User: The target is the Phage-Barnase-EndoU-ColicinE5/D-RelE like nuclease 2 domain-containing protein.

Target sequence: MDIVSTISKNGISIRLTDERWKHIILMHPALENKQAQILSTVKNPEYIFKGKGEELLAVFALSKRSYIVVVYKETENDGFIITAYETTDKLWLFKKEIIWNKLS

Starting nanobody, numbered sequentially: EVQLVESGGGLVQPGGSLRLSCAASGYTDDILQMGWYRQAPGKGREFVAAIERTGSTNYADSVKGRFTISRDNSKNTVYLQMNSLRAEDTAVYYCAASLRDSLGTVYWGQGTQVTVSS

A model of the two together, with the target as the first chain:
Amino acid sequence: MDIVSTISKNGISIRLTDERWKHIILMHPALENKQAQILSTVKNPEYIFKGKGEELLAVFALSKRSYIVVVYKETENDGFIITAYETTDKLWLFKKEIIWNKLS
Amino acid sequence: EVQLVESGGGLVQPGGSLRLSCAASGYTDDILQMGWYRQAPGKGREFVAAIERTGSTNYADSVKGRFTISRDNSKNTVYLQMNSLRAEDTAVYYCAASLRDSLGTVYWGQGTQVTVSS
């Protein structure tokens, strides 16, 4: 089982497992050549939003109309990517509670 | 909870057309996209088409130009219009709803058989 990782804005190692990667490309095939972008979005997001539970949503604009959203979870010592997707639904996305943004 | 009910499968000749429907019920507010996957005997489940709430669509290369996904916003229903059907399109077609929640939750329908045969 191959594992790749990145570092969150809190300095926490965030893993992307092979199993989670296979899930992502099955459900969101547009991301099949964007693994590096997924990792970089966690490391250098434009926004981080709060999810419904303990998870965080790192967001980066891919174009004027589309965003990559990387859903991840972290504790003090480690974390992992749950899923990722591309969306054009900016209005829904930006209704969420902002945890962090690049301009602040 | 989201429930998905597919309909519209059947037997059709090559070059023919078929329209699949998938109605979502339950808690549908968190649906990011709805779409169609298919599985031929002895093969893995593969992506066919998806549509977001915004109307943005995505298609597998193998079906572009032949299949059209659409949605009826008022009924949480998506349709797959399948034209110019080929034998290689024969499969069980599954509706899927991907949620925009933190868990990456996916709900699946029971599947509907599409058979393209002379």

All structures and binding changes here come from a prediction model, not from measurements.

What verdict would you give methionine in place of the binder's Gln33, a CDR1 residue that hydrogen-bonds to the backbone of target Met27?

Model: Unfavourable; predicted binding goes down. Methionine rests against target Met27, but its side chain cannot donate the hydrogen bond. Binder Tyr37 and Glu52 also lose bonds, to target Met27 and Thr87, and these losses probably outweigh the contacts gained elsewhere.

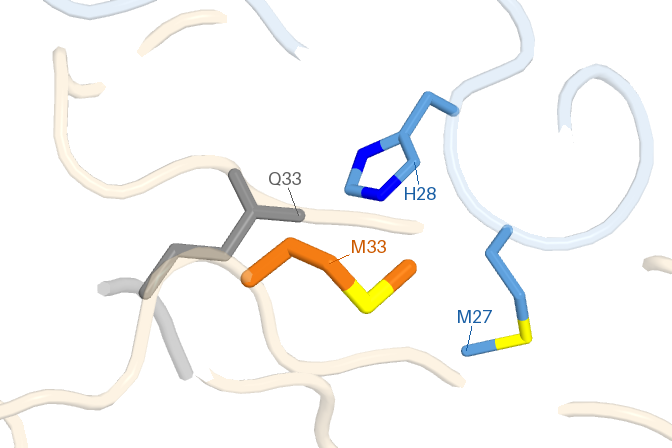
Methionine (orange) in place of Gln33 (gray), with target Met27 and His28 (blue). Dashes in these pictures mark polar contacts in a single prediction; the text follows the consensus of the predictions, so the two can differ.

User: Identify the impact of glutamine in place of Tyr27, in CDR1, which grazes target Lys52.

Model: Predicted binding strength decreases. Glutamine makes no lasting contact with the target. The ring may help shape the loop, but the contacts alone don't explain the loss.

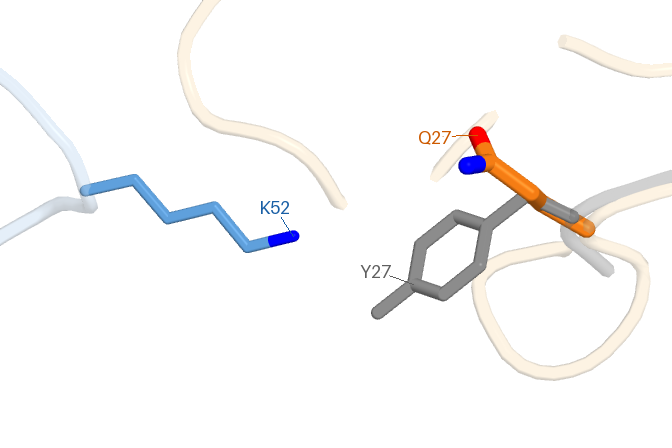
Glutamine in place of Tyr27, with target Lys52.

User: In CDR2, Glu52 hydrogen-bonds to target Thr87 and Thr88. In CDR3, Ser102 lies against target Glu55 and Leu103 brushes target Ile82. True or false: asparagine, methionine and valine in their respective places would boost affinity.

Model: False; predicted affinity falls sharply, and the binder cannot be placed reliably. Shortening Glu52 may break its bonds, though the three mutations can't be judged separately.

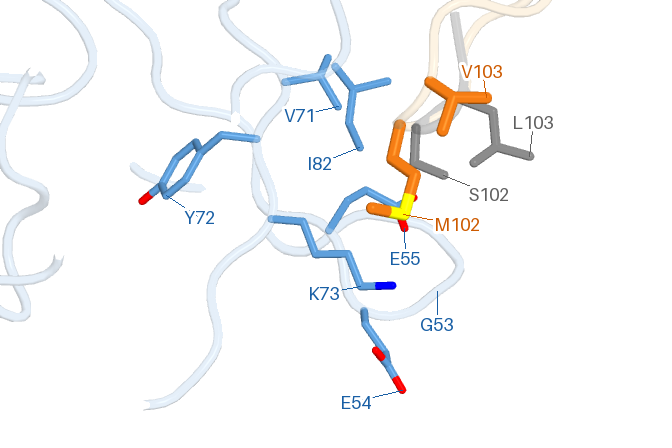
Methionine and valine in place of Ser102 and Leu103, overlaid on the earlier pose near target Glu55, Val71 and Ile82.

User: With only glycine in place of Ser102, beside target Glu55, how does the binder compare with the starting design?

Model: It is predicted to bind better, and becomes the working design. The Gly102 backbone hydrogen-bonds to target Glu55, and binder Arg100 gains a backbone bond to target Tyr85. Glycine's flexibility likely lets CDR3 turn its main chain toward these partners.

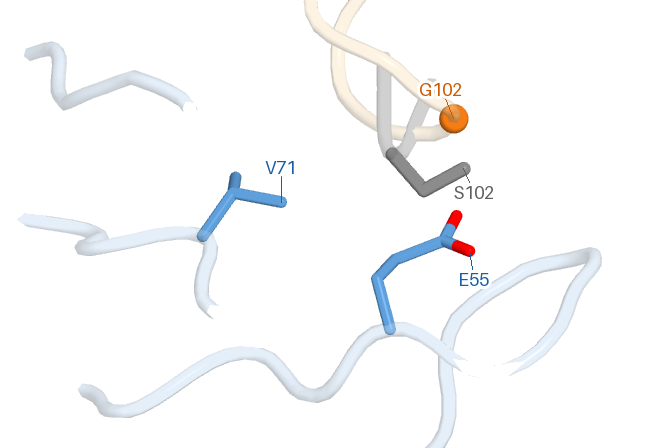
Glycine in place of Ser102, with target Glu55 and Val71.

User: Thr54, in CDR2, hydrogen-bonds to target Thr88 and touches target Asp89. Up, down or flat: how does binding move with tyrosine there and histidine in place of Gly102, the partner of target Glu55?

Model: Far down in the prediction, with no dependable arrangement of the complex. Either ring could crowd a spot that suits a small residue.

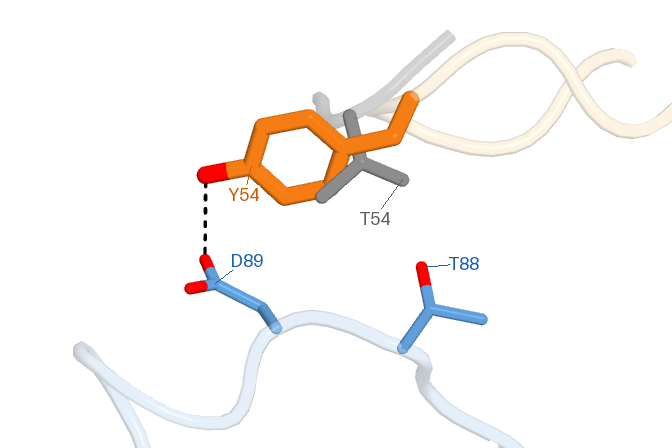
Tyrosine in place of Thr54, with target Thr88 and Asp89.

User: What is your verdict on proline in place of Glu52, alanine in place of Gly102 and serine in place of Gly104? The first two old residues bond to the target's threonine pair and Glu55, while Gly104 skims target His23, Ile82 and Thr83.

Model: Strongly unfavourable; computed binding drops, and the binder's position is uncertain. Proline cannot reproduce glutamate's hydrogen bonds, and replacing the glycines may restrict CDR3. Either could contribute.

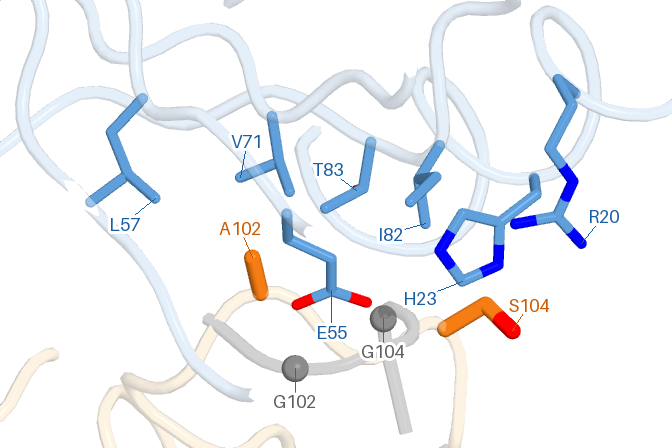
Alanine and serine in place of Gly102 and Gly104, with target His23, Glu55, Ile82 and Thr83.

User: What is the impact of glycine in place of Leu32, the CDR1 residue resting on target Tyr85?

Model: Predicted binding strength decreases greatly. Glycine has no stable contact, and binder Glu52 loses its hold on target Thr87 and the Thr88 backbone. In this design, leucine seems both to cover the tyrosine and to steady the neighbouring bonds.

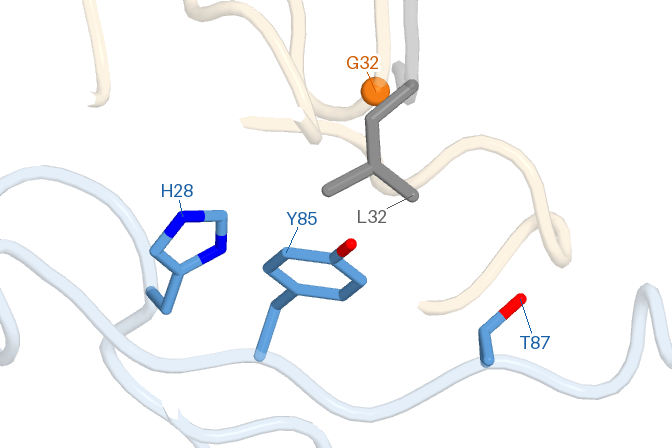
Glycine in place of Leu32, with target His28, Tyr85 and Thr87.

User: Besides its backbone bond to target Tyr85, Arg100 in CDR3 forms a salt bridge with target Asp89 and leans on target Trp92. Gly102 bonds to target Glu55. True or false: phenylalanine in place of both would raise affinity.

Model: False; expected affinity goes down steeply. Phe100 meets target Tyr85, but Phe102 only grazes target Lys52 and Glu55. The rings apparently fail to repay the lost polar contacts, even though binder Arg53 takes over target Asp89 and Trp92.

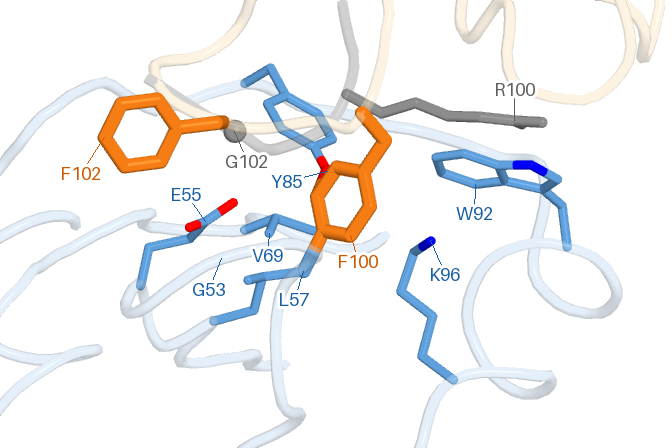
Phenylalanines in place of Arg100 and Gly102, with target Glu55, Tyr85 and Trp92.

User: In CDR3, Leu99 has no regular target contact, and Leu103 just reaches target Ile82. With tryptophan in place of Leu99 and glycine in place of Leu103, how does the binder compare with the working design?

Model: It binds better in the prediction, so both mutations join the working design. The Gly103 backbone hydrogen-bonds to target Glu55 and Trp99 lightly touches target Lys52, while binder Tyr37 loses its bond to target Leu26. A more flexible loop beside Glu55 may explain the gain, but neither mutation is tested alone.

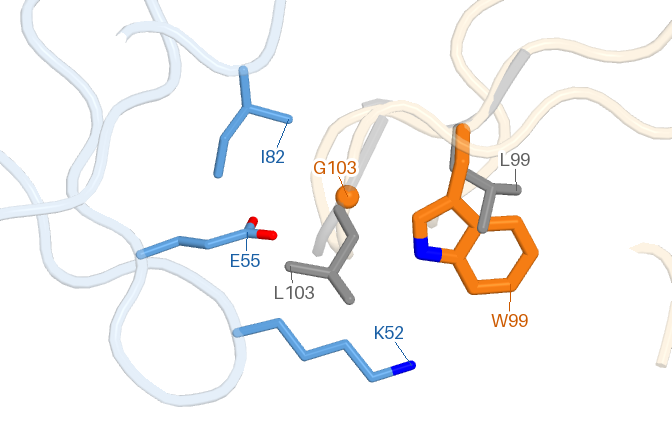
Glycine in place of Leu103 and tryptophan in place of Leu99, with target Lys52, Glu55 and Ile82.

User: Up, down or flat for lysine in place of Leu32 and arginine in place of Asp101? Leu32 covers target Tyr85. Asp101, in CDR3, bonds to the backbone of target Lys52 and pairs with target Lys96, though it sits near the target's negative Glu55.

Model: Down, by a large predicted margin, and no trustworthy pose emerges. Reversing the charge could repel the target's lysines, while Lys32 puts a charge where a hydrophobic contact was.

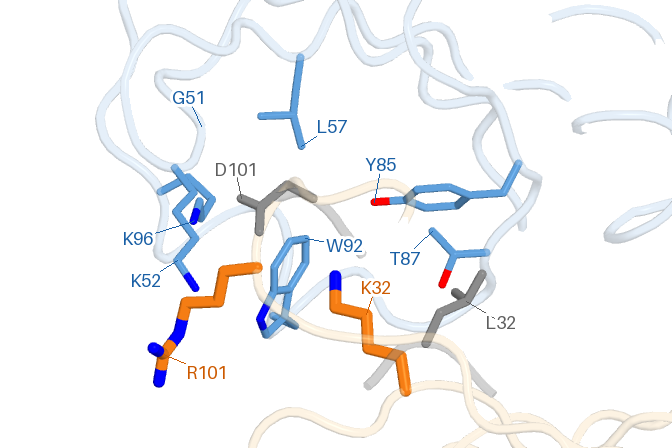
Arginine in place of Asp101 and lysine in place of Leu32, overlaid on the earlier pose near target Lys52, Tyr85 and Lys96.

User: How would you judge glutamate in place of both Asp29 and Thr54? Asp29, in CDR1, brushes target Trp92, and Thr54 contacts target Thr88 and Asp89.

Model: Very unfavourable; modelled binding falls, leaving the interface unresolved. Repulsion between binder Glu54 and target Asp89 is plausible, although Glu29 may contribute.

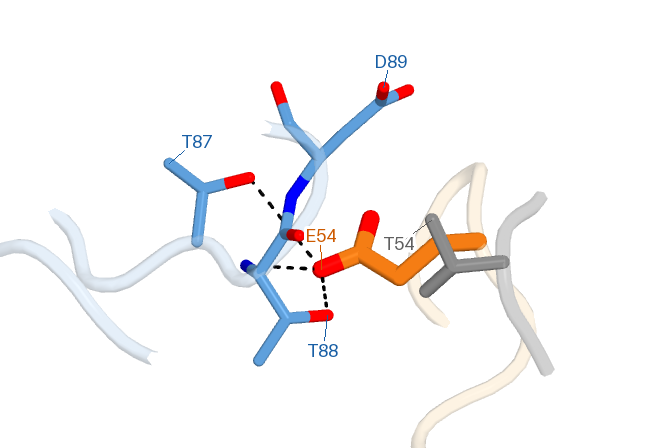
Glutamate in place of Thr54, with target Thr87, Thr88 and Asp89.

User: Identify the impact of leucine, valine and isoleucine in place of Arg100, Asp101 and Gly102. This stretch has salt bridges to target Asp89 and Lys96, and hydrogen bonds to target Tyr85, Lys52 and Glu55.

Model: Computed binding strength decreases markedly. Leu100 lies against target Tyr85 and Lys96, Ile102 meets target Lys52, and Val101 finds no steady partner. The nonpolar contacts probably cannot replace so much polar bonding at once.

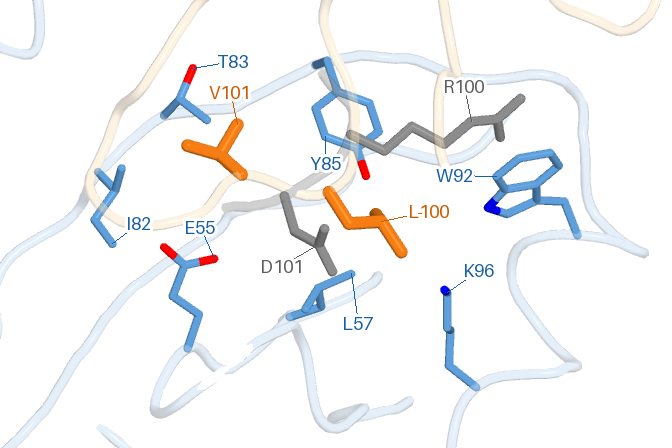
Leucine and valine in place of Arg100 and Asp101, with target Glu55, Tyr85, Trp92 and Lys96.

User: True or false: affinity would rise with glycine in place of Leu32, leucine in place of Arg100 and serine in place of Gly104. On the target, Leu32 touches Tyr85, Arg100 engages Tyr85, Asp89 and Trp92, and Gly104 skims His23, Ile82 and Thr83.

Model: True, predicted affinity goes up, making this the working design. The binder shifts, and Ser104 bonds to target Glu55 through both backbone and side chain, as Gly103 lets go. Gly32 only grazes target Trp92 and Leu100 has no lasting contact, but binder Trp99 now settles against target His28 and Tyr85.

Each mutation has appeared in a design predicted to be much worse, so context matters. Trp99 may take over the role of Leu32, which would explain why glycine is now tolerated there, but the gain belongs to the combination.

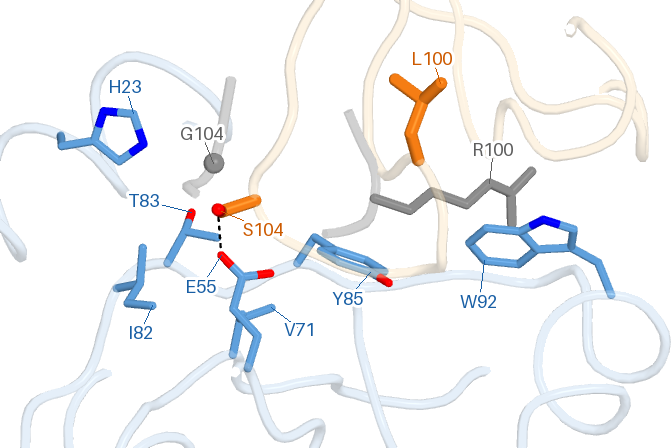
Serine in place of Gly104 and leucine in place of Arg100, with target Glu55, Tyr85 and Trp92.

User: The Gly102 backbone now bonds to target Tyr85. With asparagine in its place, how does the binder compare?

Model: It is expected to bind worse than the working design. Asn102 lies against target Lys52, and binder Leu100 picks up target Tyr85, but Trp99 loses target His28, Tyr85 and Thr87. A side chain here probably reshapes the loop and unseats the tryptophan.

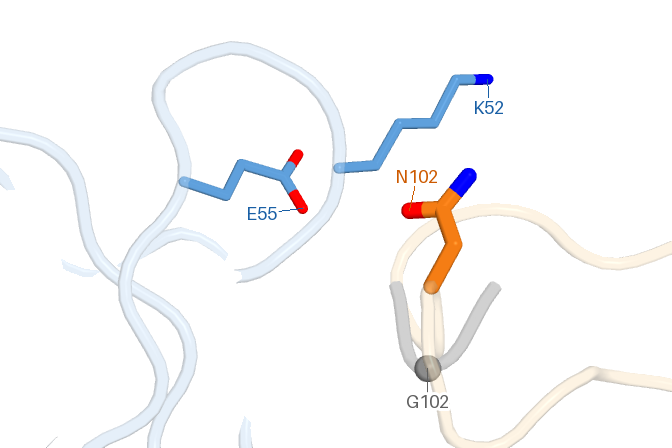
Asparagine in place of Gly102, with the old binder overlaid on the new pose near target Lys52 and Glu55.

User: Up, down or flat for asparagine in place of both Asp30 and Thr54, plus leucine in place of Ile31? The two CDR1 residues lightly touch target Trp92, and Thr54 still bonds to target Thr88.

Model: Sharply down, as predicted, with no reliable placement. Asparagine may miss threonine's bonding geometry at position 54, but the CDR1 mutations could also matter.

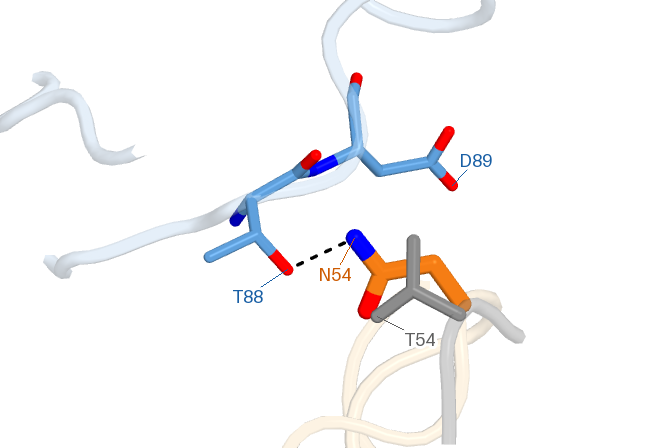
Asparagine in place of Thr54, with target Thr88 and Asp89.

User: What verdict would you give glycine in place of Ser56, a CDR2 residue lying against target Thr88?

Model: Highly unfavourable; predicted binding drops, and the pose becomes uncertain. Such a small contact hardly explains so large a loss. Perhaps glycine loosens the loop that positions binder Glu52 and Thr54.

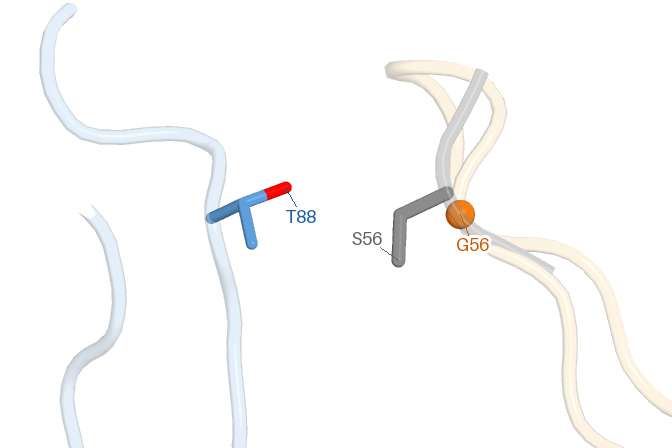
Glycine in place of Ser56, with target Thr88.

User: What is the impact of valine in place of both Ile31 and Thr54, with serine in place of Gly103? On the target, Ile31 brushes Trp92, Thr54 contacts Thr88 and Asp89, and Gly103 skims Glu55, Leu57, Val71 and Tyr85.

Model: Modelled binding strength decreases greatly. Val31 and Ser103 hold no steady contacts. Val54 still touches target Asp89 but lacks the hydroxyl to bond to target Thr88, against which binder Glu52 and Ser56 no longer pack. Binder Trp99 also leaves target His28. The missing hydroxyl is a likely contributor, though it is not isolated.

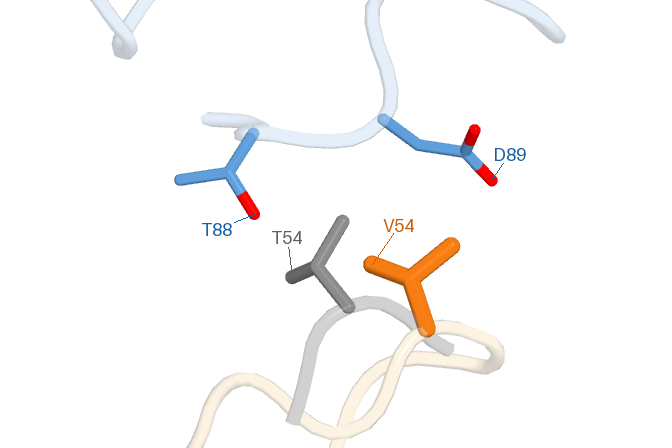
Valine in place of Thr54, with target Thr88 and Asp89.

User: Which design is best overall?

Model: The working design with Gly32, Trp99, Leu100, Gly102, Gly103 and Ser104. It is predicted to bind far better than the start, with a confidently modelled interface.

Its sequence: EVQLVESGGGLVQPGGSLRLSCAASGYTDDIGQMGWYRQAPGKGREFVAAIERTGSTNYADSVKGRFTISRDNSKNTVYLQMNSLRAEDTAVYYCAASWLDGGSTVYWGQGTQVTVSS

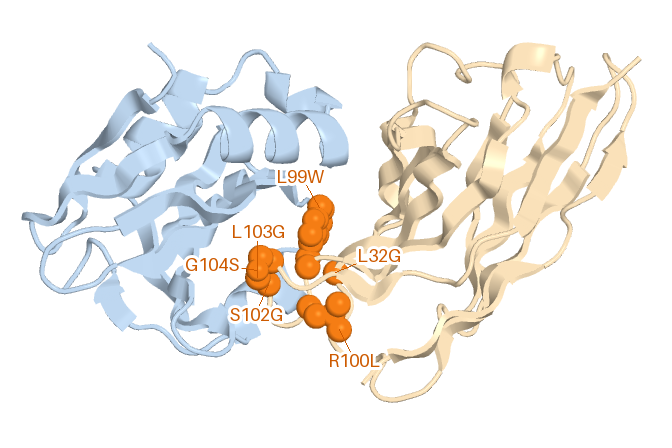
The final complex, with the target pale blue, the binder pale orange and side chains that differ from the start as orange spheres.

User: What does this target want from a binder?

Model: The predictions favor a polar CDR2 around target Thr87, Thr88 and Asp89: glutamate at 52 and threonine at 54 for hydrogen bonds, arginine at 53 for a salt bridge, and serine at 56. The aromatic framework residues Tyr37, Phe47 and Trp108 cover target Met27 and Pro29.

They also favor a large hydrophobic side chain against target Tyr85, first Leu32 and finally Trp99, which reaches target His28, Thr87 and Trp92 too. Further along CDR3, Asp101 rests on target Lys52, glycines suit 102 and 103, and Ser104 hydrogen-bonds to target Glu55.

They disfavor bulk at binder position 102, glycine at 56, methionine at 33, glutamine at 27, and removing Leu32 with nothing to take its role. Every design replacing binder Glu52, Thr54 or Asp101 is predicted to bind far worse, so these look safest kept, although each is only ever changed alongside other mutations.